# Antibody substitutions at the surface of a heterodisulfide reductase subunit A-like protein

The target is a heterodisulfide reductase subunit A-like protein from Methanomicrobiales.

Target sequence: MEISPSPSILMEVYIDRVFCNGCGTCEEMCSMGVFQVNHRTHKAEAIRPQLCIGCFKCREFCPTQAIAPRWIMRVS

Starting antibody Fv, numbered sequentially along each chain: VH: QVQLVQSGAEVKKPGASVKVSCKAFGYTFTRRLMHWVRQAPGQGLEWVGWIFAGTGMTNYAQKFQGRVTMTRDTSISTAYMELSRLRSDDTAVYYCARLDRWYSSNGIWGQGTMVTVSS VL: DIQMTQSPSSVSASVGDRVTIACRASESIYILLNWYQQRPGKAPQLLIYAASNLESGVPSRFSGSGSGTDFTLTINSLQPEDFATYYCQQHFSLPYTFGGGTKLEIK

A model of the two together, with the target as the first chain:
Amino acid sequence: MEISPSPSILMEVYIDRVFCNGCGTCEEMCSMGVFQVNHRTHKAEAIRPQLCIGCFKCREFCPTQAIAPRWIMRVS
Amino acid sequence: QVQLVQSGAEVKKPGASVKVSCKAFGYTFTRRLMHWVRQAPGQGLEWVGWIFAGTGMTNYAQKFQGRVTMTRDTSISTAYMELSRLRSDDTAVYYCARLDRWYSSNGIWGQGTMVTVSS
Amino acid sequence: DIQMTQSPSSVSASVGDRVTIACRASESIYILLNWYQQRPGKAPQLLIYAASNLESGVPSRFSGSGSGTDFTLTINSLQPEDFATYYCQQHFSLPYTFGGGTKLEIK
């Protein structure tokens, strides 16, 4: 089936820097390598958000609930 | 160079507890999960749970919830798995393992610790 | 929990044969599947990670494929050291689960 142009669905990875304590659980739980703890700020960063597959392990095990992967729709 | 070295074989009676140790060498222990996996004689692999060495956070398979406790001592880079209220069907080799990630170095398993539960 | 089903449970084969081992997940695990080899009396060793990537030092006669729910491990031109038990394992969701294993025996 051929479909007209449709919006793209992307995974955006949100990290609330107020709540993040830099423990590194997200870095270890993410099999796709999305996260890295920045040693200067002691905060997690999403350094490869495009690799996120939406398994949500990072959110499940974040002790401060600072991480929210979310699907977003981009209309080009 | 990366190595996991486990404590020696144990023989236990039903109802006892066992505590298996796993000492890590050659990597930053506190940055990685340590998994525990068991294998009954002649049987397949069964995941028991993990501990995140840096925080002490744990996750256990439901089958073992309430009977297993995983701990670690970061000063000696050692993880522990304690299994209580042992039954004969807990007889198995218990492995610690650092499982590989998509972009990181290879996974590594300890040599295994035989735990025999017999009356 | 995600069930991992391996088939066949055992295979008899000769040196030089090509063997294919299947692993099916009860729900999509994307590509988050590992393959392990376990020789008798030894700990398991990682062969393949992320469905298709060879671990360092693994011979090129091993290959993995698949995504979603259906995965295969292929061994081309079996060598004597390949007679072992092979396990798949998913790490998409907890609890992590293993397949039941496939024992590869010499014919």
């Amino acid at each position: 089936m051929e479909i007209s142009p449709s919006p793209s669905i992307l995974m955006e990875v949100y990290i609330d820097r107020v709540f993040c304590n830099g423990c590194g659980t997200c870095e270890e739980m993410c099999s796709m390598g999305v996260f890295q703890v920045n040693h200067r700020t002691h905060k997690a960063e999403a350094i490869r958000p495009q690799l996120c597959i939406g398994c949500f392990k990072c959110r499940e095990f974040c002790p401060t609930q600072a991480i929210a992967p979310r699907w977003i729709m981009r209309v080009s | 160079q990366v190595q996991l070295v486990q404590s020696g074989a144990e023989v236990k009676k039903p109802g006892a507890s066992v505590k298996v140790s796993c000492k890590a060498f050659g990597y930053t222990f506190t940055r990685r999960l340590m998994h525990w996996v068991r294998q009954a004689p002649g049987q397949g692999l069964e995941w028991v749970g993990w501990i995140f060495a840096g925080t002490g956070m744990t996750n256990y398979a439901q089958k073992f919830q309430g009977r297993v406790t995983m701990t670690r001592d970061t000063s000696i880079s050692t993880a522990y798995m304690e299994l209580s209220r042992l039954r004969s069907d807990d007889t198995a080799v218990y492995y610690c393992a650092r499982l590989d990630r998509w972009y990181s170095s290879n996974g590594i398993w300890g040599q295994g610790t035989m735990v025999t539960v017999s009356s | 929990d995600i069930q991992m089903t391996q088939s066949p449970s055992s295979v008899s084969a000769s040196v030089g044969d090509r063997v294919t081992i299947a692993c099916r997940a009860s729900e999509s695990i994307y590509i988050l599947l590992n393959w392990y080899q376990q020789r008798p009396g030894k700990a398991p060793q990682l062969l393949i990670y992320a469905a298709s990537n060879l671990e360092s030092g693994v011979p090129s006669r091993f290959s993995g494929s698949g995504s979603g729910t259906d995965f295969t491990l292929t061994i081309n031109s079996l060598q004597p050291e390949d007679f072992a038990t092979y396990y798949c394992q998913q790490h998409f969701s907890l609890p992590y689960t293993f397949g039941g294993g496939t024992k590869l025996e010499i014919k």

All structures and binding outcomes here are computed predictions, not assay measurements.

## Heavy p.Leu33Lys, p.Thr55Tyr and p.Tyr103Glu

Heavy Leu33 contacts target Glu28 and Met29, with a backbone hydrogen bond to Glu28. Heavy Thr55 touches target Cys23, and heavy Tyr103 meets target Gly33. With lysine, tyrosine and glutamate in their places, the variant ranks far worse than the start, which remains the working design. No reliable complex emerges. Burying charge beside target Met29 may be costly, but the substitutions cannot be separated.

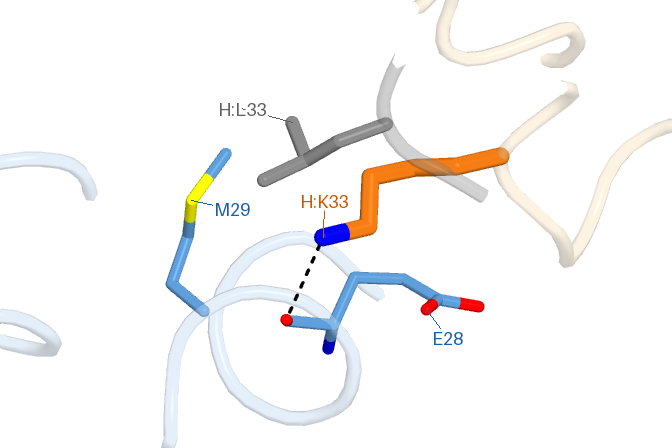
Heavy p.Leu33Lys, with the old side chain gray, the new one orange, and target Glu28 and Met29 blue. Here and below, any dashes link polar atoms that lie close in one sampled model; some don't hold up in repeat predictions, and the text doesn't count them.

## Heavy p.Arg32His; light p.His91Trp and p.Phe92Tyr

Heavy Arg32 forms a salt bridge with target Glu28. Light His91 hydrogen-bonds to target Ser31 and, through backbone, Lys57, while light Phe92 covers target Ile53 and Cys55. The calculation strongly disfavors this variant and leaves its placement uncertain. A lost charge pair or crowding by tryptophan could be responsible.

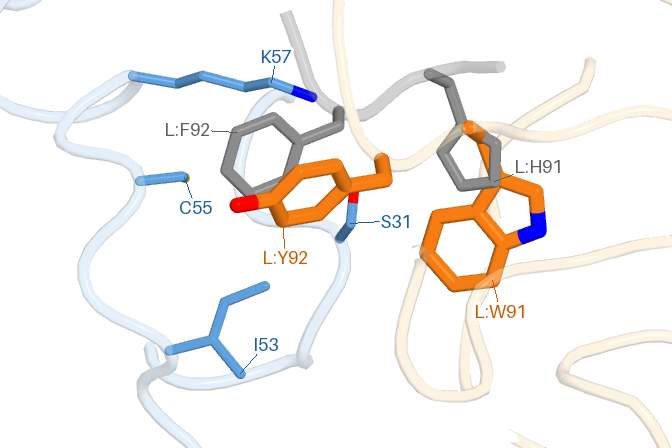
Light p.Phe92Tyr and p.His91Trp with target Ser31, Ile53, Cys55 and Lys57.

## Light p.Leu94Phe

Light Leu94, in CDR-L3, rests against target Phe61. Substituting phenylalanine is predicted to strengthen binding, and the variant becomes the working design. The ring keeps that contact and also reaches target Met29 and Lys57, while light His91 gains a backbone hydrogen bond to target Ser31. A broader nonpolar face probably fills the space between these helical target residues better than leucine does.

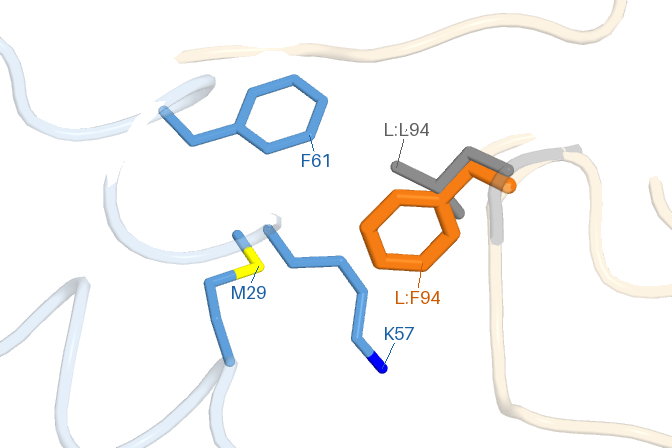
Light p.Leu94Phe with target Met29, Lys57 and Phe61.

## Heavy p.Arg32His, p.Phe52Ser and p.Trp102Gln; light p.Phe94Tyr

Heavy Arg32 pairs with target Glu28, and heavy Phe52 covers target Gly24, Thr25 and Glu28. Heavy Trp102 lies against target Ser31, Met32, Gly33 and Arg48, and light Phe94 against target Met29, Lys57 and Phe61.

The variant scores below the working design. Histidine offers target Glu28 a hydrogen bond instead of a salt bridge, serine only grazes target Thr25, glutamine finds no lasting partner, and tyrosine misses target Met29. Heavy Leu33 loses its backbone hydrogen bond, and heavy Asp100 approaches the like-charged target Glu28. Several of these changes probably contribute.

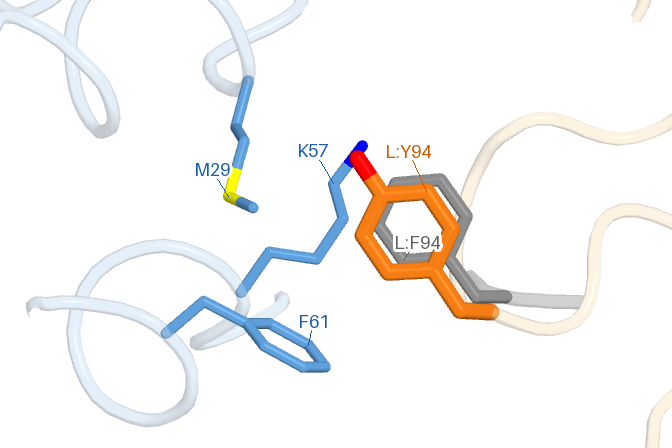
Light p.Phe94Tyr with target Met29, Lys57 and Phe61.

## Heavy p.Phe52Lys

The ring of heavy Phe52, in CDR-H2, spans target Gly24, Thr25 and Glu28. Lysine here ranks worse. It touches only target Thr25 and forms no salt bridge, while heavy Asp100 presses against target Glu28. Despite the nearby acid, this patch seems to suit a flat ring better than a flexible cation.

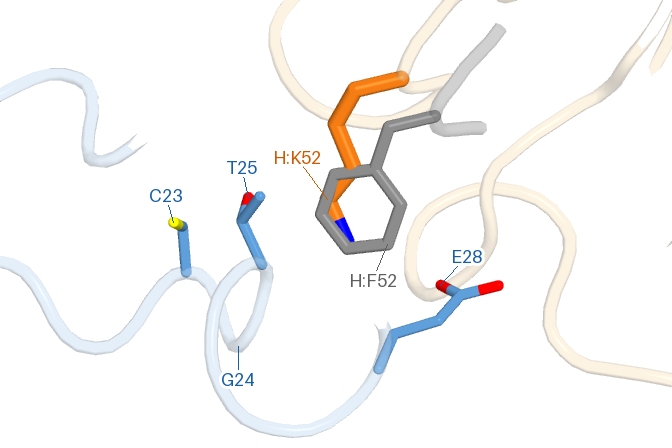
Heavy p.Phe52Lys with target Cys23, Gly24, Thr25 and Glu28.

## Heavy p.Arg31Thr, p.Leu33Tyr and p.Trp50Tyr; light p.Ser93Phe

Heavy Arg31 makes a salt bridge with target Glu27, heavy Leu33 meets target Glu28 and Met29, and heavy Trp50 contacts target Met29 and Phe61. Light Ser93 just brushes target Lys57. By the model, this variant is much less likely to bind. Its geometry is unresolved, so disturbed packing around target Met29 is only one possible cause.

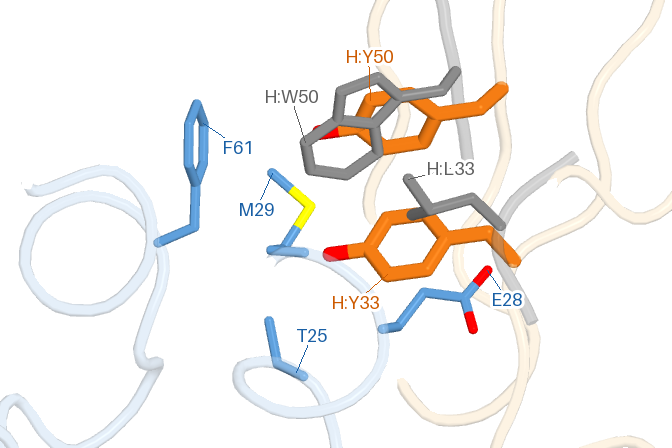
Heavy p.Leu33Tyr and p.Trp50Tyr with target Thr25, Glu28, Met29 and Phe61.

## Heavy p.Tyr103Phe

In the working design, heavy Tyr103 of CDR-H3 has no persistent target contact. Removing its hydroxyl leaves the ranking about the same, and the substitution is not kept. Phenylalanine is equally unengaged, suggesting that the hydroxyl matters little in this setting.

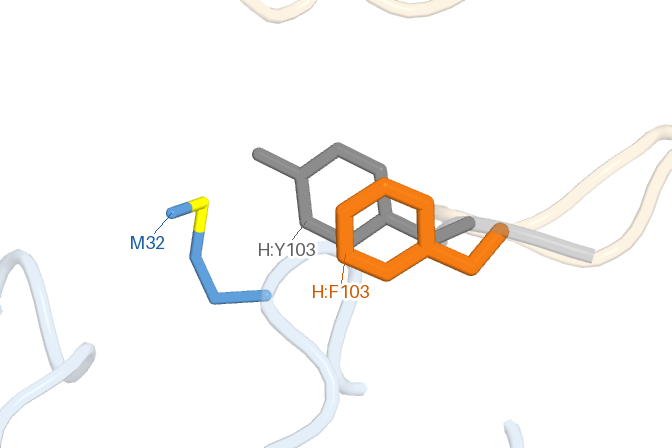
Heavy p.Tyr103Phe with target Met32.

## Heavy p.Leu33Ala

Heavy Leu33, in CDR-H1, touches target Glu28 and Met29. Alanine scores about level with it, so the working design stands. Contact with target Met29 disappears, as does that between heavy Trp102 and target Ser31, but the packing and backbone hydrogen bond to target Glu28 survive. The backbone appears to matter more here than leucine's bulk.

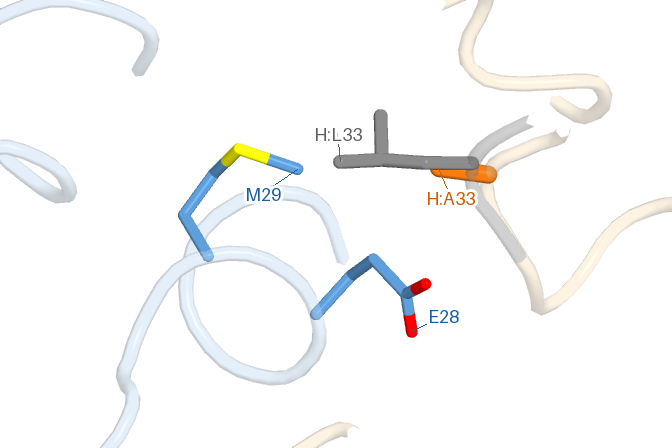
Heavy p.Leu33Ala with target Glu28 and Met29.

## Heavy p.Asn59Lys; light p.Tyr30Thr and p.Leu32Val

Heavy Asn59 adjoins target Phe61. Light Tyr30 and Leu32 both contact target Ile53, and the leucine also meets target Ser31. The combination is predicted to weaken binding. Lysine still reaches target Phe61, but threonine only skims target Ile53 and valine retains just target Ser31. Looser coverage of the isoleucine may outweigh contacts gained elsewhere with target Cys23, Ser31 and Arg48.

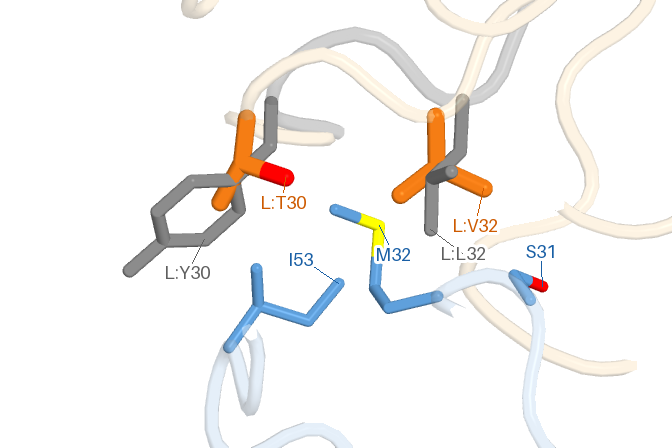
Light p.Leu32Val and p.Tyr30Thr with target Ser31, Met32 and Ile53.

## Heavy p.Trp50Leu and p.Asn59Leu; light p.Leu32His and p.Phe92Leu

Heavy Trp50 and Asn59 share target Phe61, with the tryptophan extending to target Met29. Light Leu32 and Phe92 share target Ile53 and reach target Ser31 and Cys55, respectively. The variant scores far below the working design and yields no dependable structure. Replacing aromatic rings with leucine plausibly leaves both nonpolar patches underfilled.

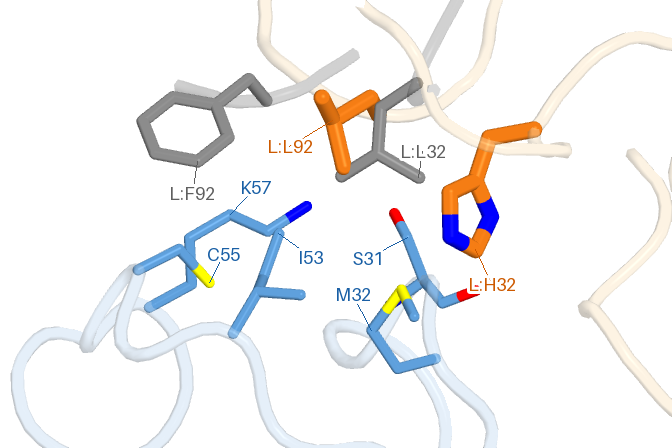
Light p.Phe92Leu and p.Leu32His with target Ser31, Met32, Ile53, Cys55 and Lys57.

## Heavy p.Arg31Lys

Heavy Arg31, in CDR-H1, pairs with target Glu27. The calculation is essentially indifferent to lysine, which is not adopted. The shorter cation loses the salt bridge and makes only glancing contact with target Glu28 and His39, so that bridge probably contributes little.

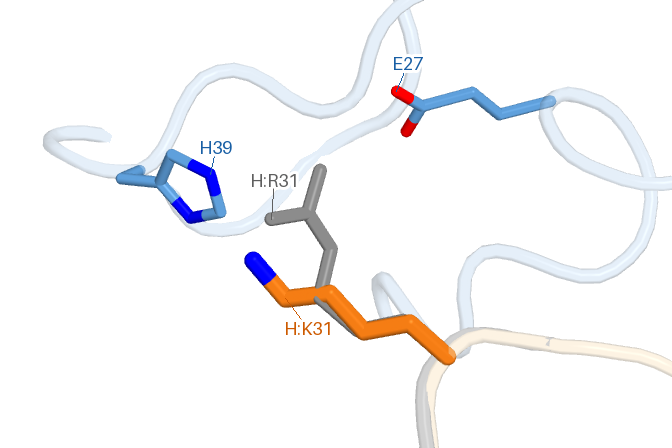
Heavy p.Arg31Lys with target Glu27 and His39.

## Heavy p.Leu33Ala, p.Trp102Leu and p.Tyr103Phe; light p.Tyr30Val

Heavy Leu33 touches target Glu28 and Met29, heavy Trp102 spreads over target Ser31, Met32, Gly33 and Arg48, and heavy Tyr103 lacks a regular partner. Light Tyr30 meets target Ile53. This variant ranks better and becomes the working design.

Heavy Leu102 contacts target Met32 and forms a backbone-to-backbone hydrogen bond with target Ser31, while heavy Phe103 settles against target Arg48 and Leu51. Alanine keeps target Glu28 and valine keeps target Ile53. Light Ile31 gains target Met32, though light His91 loses its backbone bond to target Ser31. The alanine and phenylalanine were each neutral alone, so a smaller residue at heavy 102 may let CDR-H3 reseat, but no variant isolates that effect.

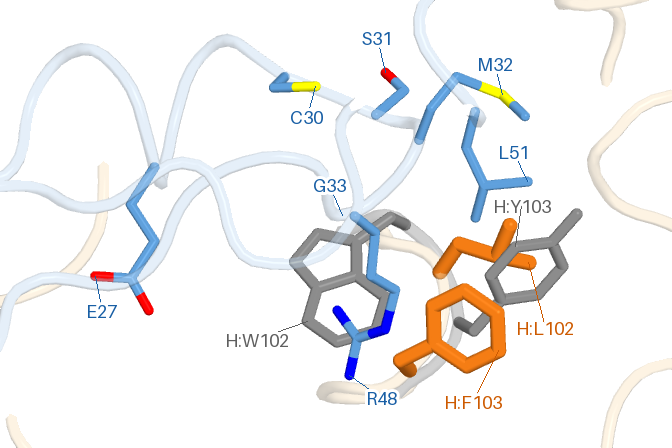
Heavy p.Trp102Leu and p.Tyr103Phe with target Glu27, Cys30, Ser31, Met32, Gly33, Arg48 and Leu51.

## Heavy p.Arg32Tyr and p.Phe103Trp; light p.Leu32Trp and p.Phe94Glu

Heavy Arg32 pairs with target Glu28, and heavy Phe103 lies against target Arg48 and Leu51. Light Leu32 now contacts target Ser31, Met32 and Ile53, and light Phe94 meets target Met29, Lys57 and Phe61. Predicted binding weakens greatly, with no trustworthy arrangement of the partners. Added bulk, a lost cation and an acid in a largely nonpolar site are all plausible causes.

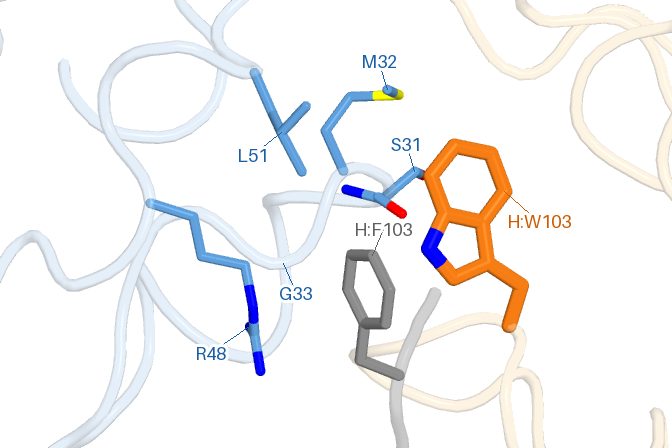
Heavy p.Phe103Trp, laid onto the earlier design's pose, with target Ser31, Met32, Gly33, Arg48 and Leu51.

## Heavy p.Arg32Lys and p.Trp50Glu; light p.Val30Trp and p.Ile31Tyr

Heavy Arg32 engages target Glu28, and heavy Trp50 covers target Met29 and Phe61. Light Val30 and Ile31 touch target Ile53 and Met32, respectively. The variant is heavily disfavored, and its contacts cannot be assigned. Glutamate seems a poor replacement for tryptophan against a hydrophobic surface, although the other substitutions may also hurt.

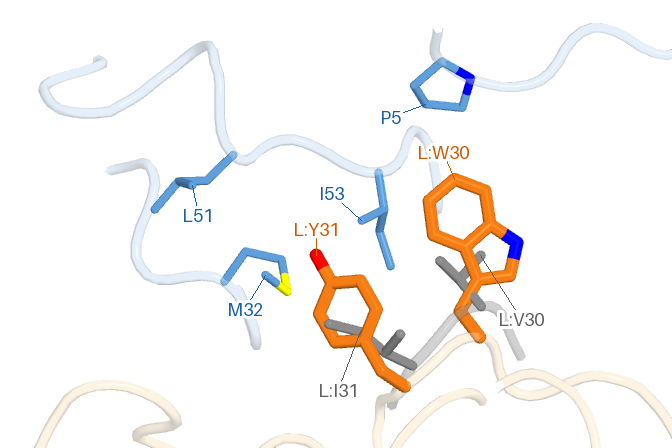
Light p.Ile31Tyr and p.Val30Trp with target Pro5, Met32, Leu51 and Ile53.

## Heavy p.Leu102Ile and p.Phe103Leu; light p.Leu32Ser and p.Phe94Arg

Heavy Leu102 engages target Ser31 and Met32, and heavy Phe103 meets target Arg48 and Leu51. Light Leu32 sits among target Ser31, Met32 and Ile53, and light Phe94 among target Met29, Lys57 and Phe61. The variant ranks far worse.

Isoleucine preserves the backbone hydrogen bond, but heavy Leu103 misses target Leu51 and light Ser32 scarcely reaches the target. Light Arg94 gains a salt bridge with target Glu60 while giving up Met29 and Lys57. The new charge pair apparently cannot repay the lost packing.

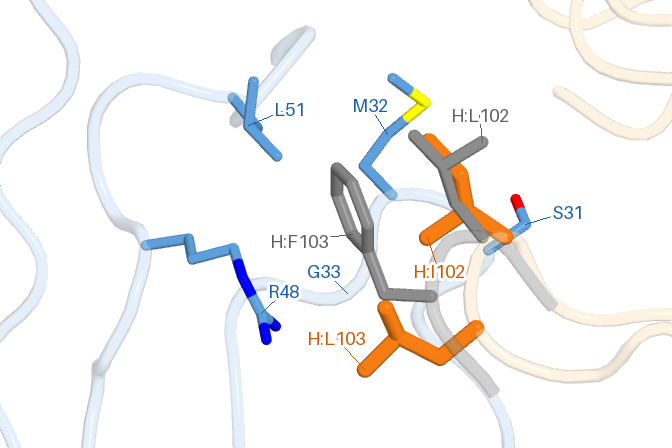
Heavy p.Leu102Ile and p.Phe103Leu with target Ser31, Met32, Gly33, Arg48 and Leu51.

## Light p.Leu32Tyr

Light Leu32, in CDR-L1, contacts target loop residues Ser31, Met32 and Ile53. Tyrosine alone makes the antibody much less likely to bind, by the model, and no convincing complex forms. The site probably lacks room for a long, rigid ring with a polar tip.

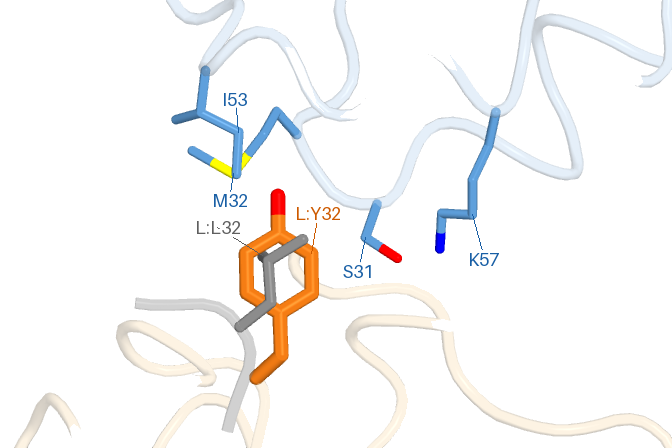
Light p.Leu32Tyr with target Ser31, Met32, Ile53 and Lys57.

## Heavy p.Phe52Val and p.Arg101Lys; light p.Val30Ile and p.Phe92His

Heavy Phe52 covers target Gly24, Thr25 and Glu28, and heavy Arg101 forms salt bridges with target Glu27 and Glu28. Light Val30 and Phe92 meet target Ile53, the latter also touching target Cys55 and making a backbone hydrogen bond to Lys57. The variant scores far below the working design, without a reliable binding mode. Losing the phenyl rings or arginine's broad charged group could explain this.

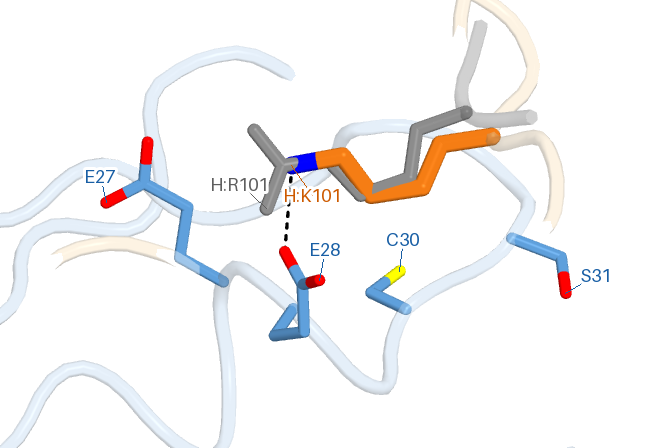
Heavy p.Arg101Lys with target Glu27, Glu28, Cys30 and Ser31.

## Heavy p.Arg31Lys and p.Asp100Pro; light p.His91Asp

Heavy Arg31 now only brushes target Glu28 and His39, and heavy Asp100 has no lasting target contact. Light His91 hydrogen-bonds to target Ser31 and, through backbone, Lys57. The calculation favors this variant, and it is carried forward. The new residues make the same contacts, which leaves the gain unexplained. Proline might stiffen CDR-H3 or relieve repulsion near target Glu28, and aspartate might complement target Lys57, but neither is tested alone.

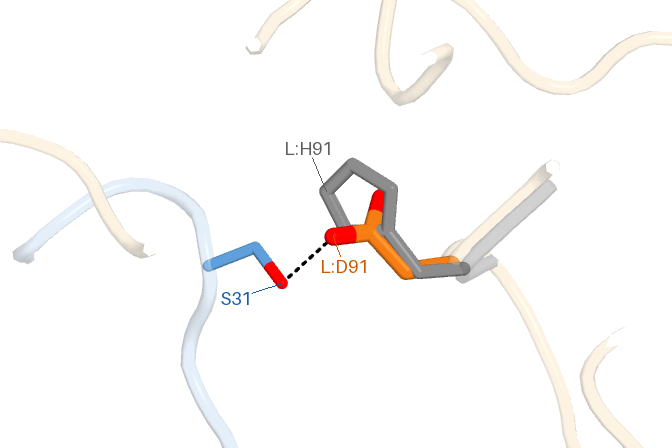
Light p.His91Asp with target Ser31.

## The resulting design and the target's preferences

This last working design is the best overall, ranking far better than the start with a confidently predicted interface. It carries heavy p.Arg31Lys, p.Leu33Ala, p.Asp100Pro, p.Trp102Leu and p.Tyr103Phe, with light p.Tyr30Val, p.His91Asp and p.Leu94Phe.

Final sequence: VH: QVQLVQSGAEVKKPGASVKVSCKAFGYTFTKRAMHWVRQAPGQGLEWVGWIFAGTGMTNYAQKFQGRVTMTRDTSISTAYMELSRLRSDDTAVYYCARLPRLFSSNGIWGQGTMVTVSS VL: DIQMTQSPSSVSASVGDRVTIACRASESIVILLNWYQQRPGKAPQLLIYAASNLESGVPSRFSGSGSGTDFTLTINSLQPEDFATYYCQQDFSFPYTFGGGTKLEIK

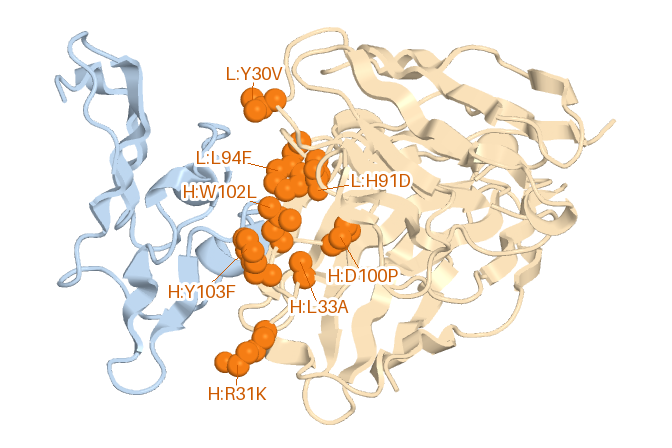
The final complex, with the target pale blue, the binder pale orange and side chains that differ from the start as orange spheres.

The predictions favor aromatic cover for target Met29 and Phe61, supplied by light Phe94 and heavy Trp50, and a ring at heavy 52 over target Gly24 and Thr25. Target Met32 and Ile53 suit aliphatic residues at light 30 to 32, with light Phe92 alongside. Single substitutions support light Phe94, light Leu32 and heavy Phe52; the other preferences rest on combined changes and modelled contacts.

In the favored design, heavy Arg32 and Arg101 answer the target's acidic Glu27 and Glu28 patch, while light Asp91 and Tyr96 supply hydrogen bonds around target Ser31 and Lys57. Heavy Ala33 and Leu102 contribute backbone hydrogen bonds, and heavy Phe103 reaches target Arg48 and Leu51. The calculations argue against lysine at heavy 52 and tyrosine at light 32 and, less directly, against shrinking light 32, replacing the central arginines or trading nonpolar packing for charge.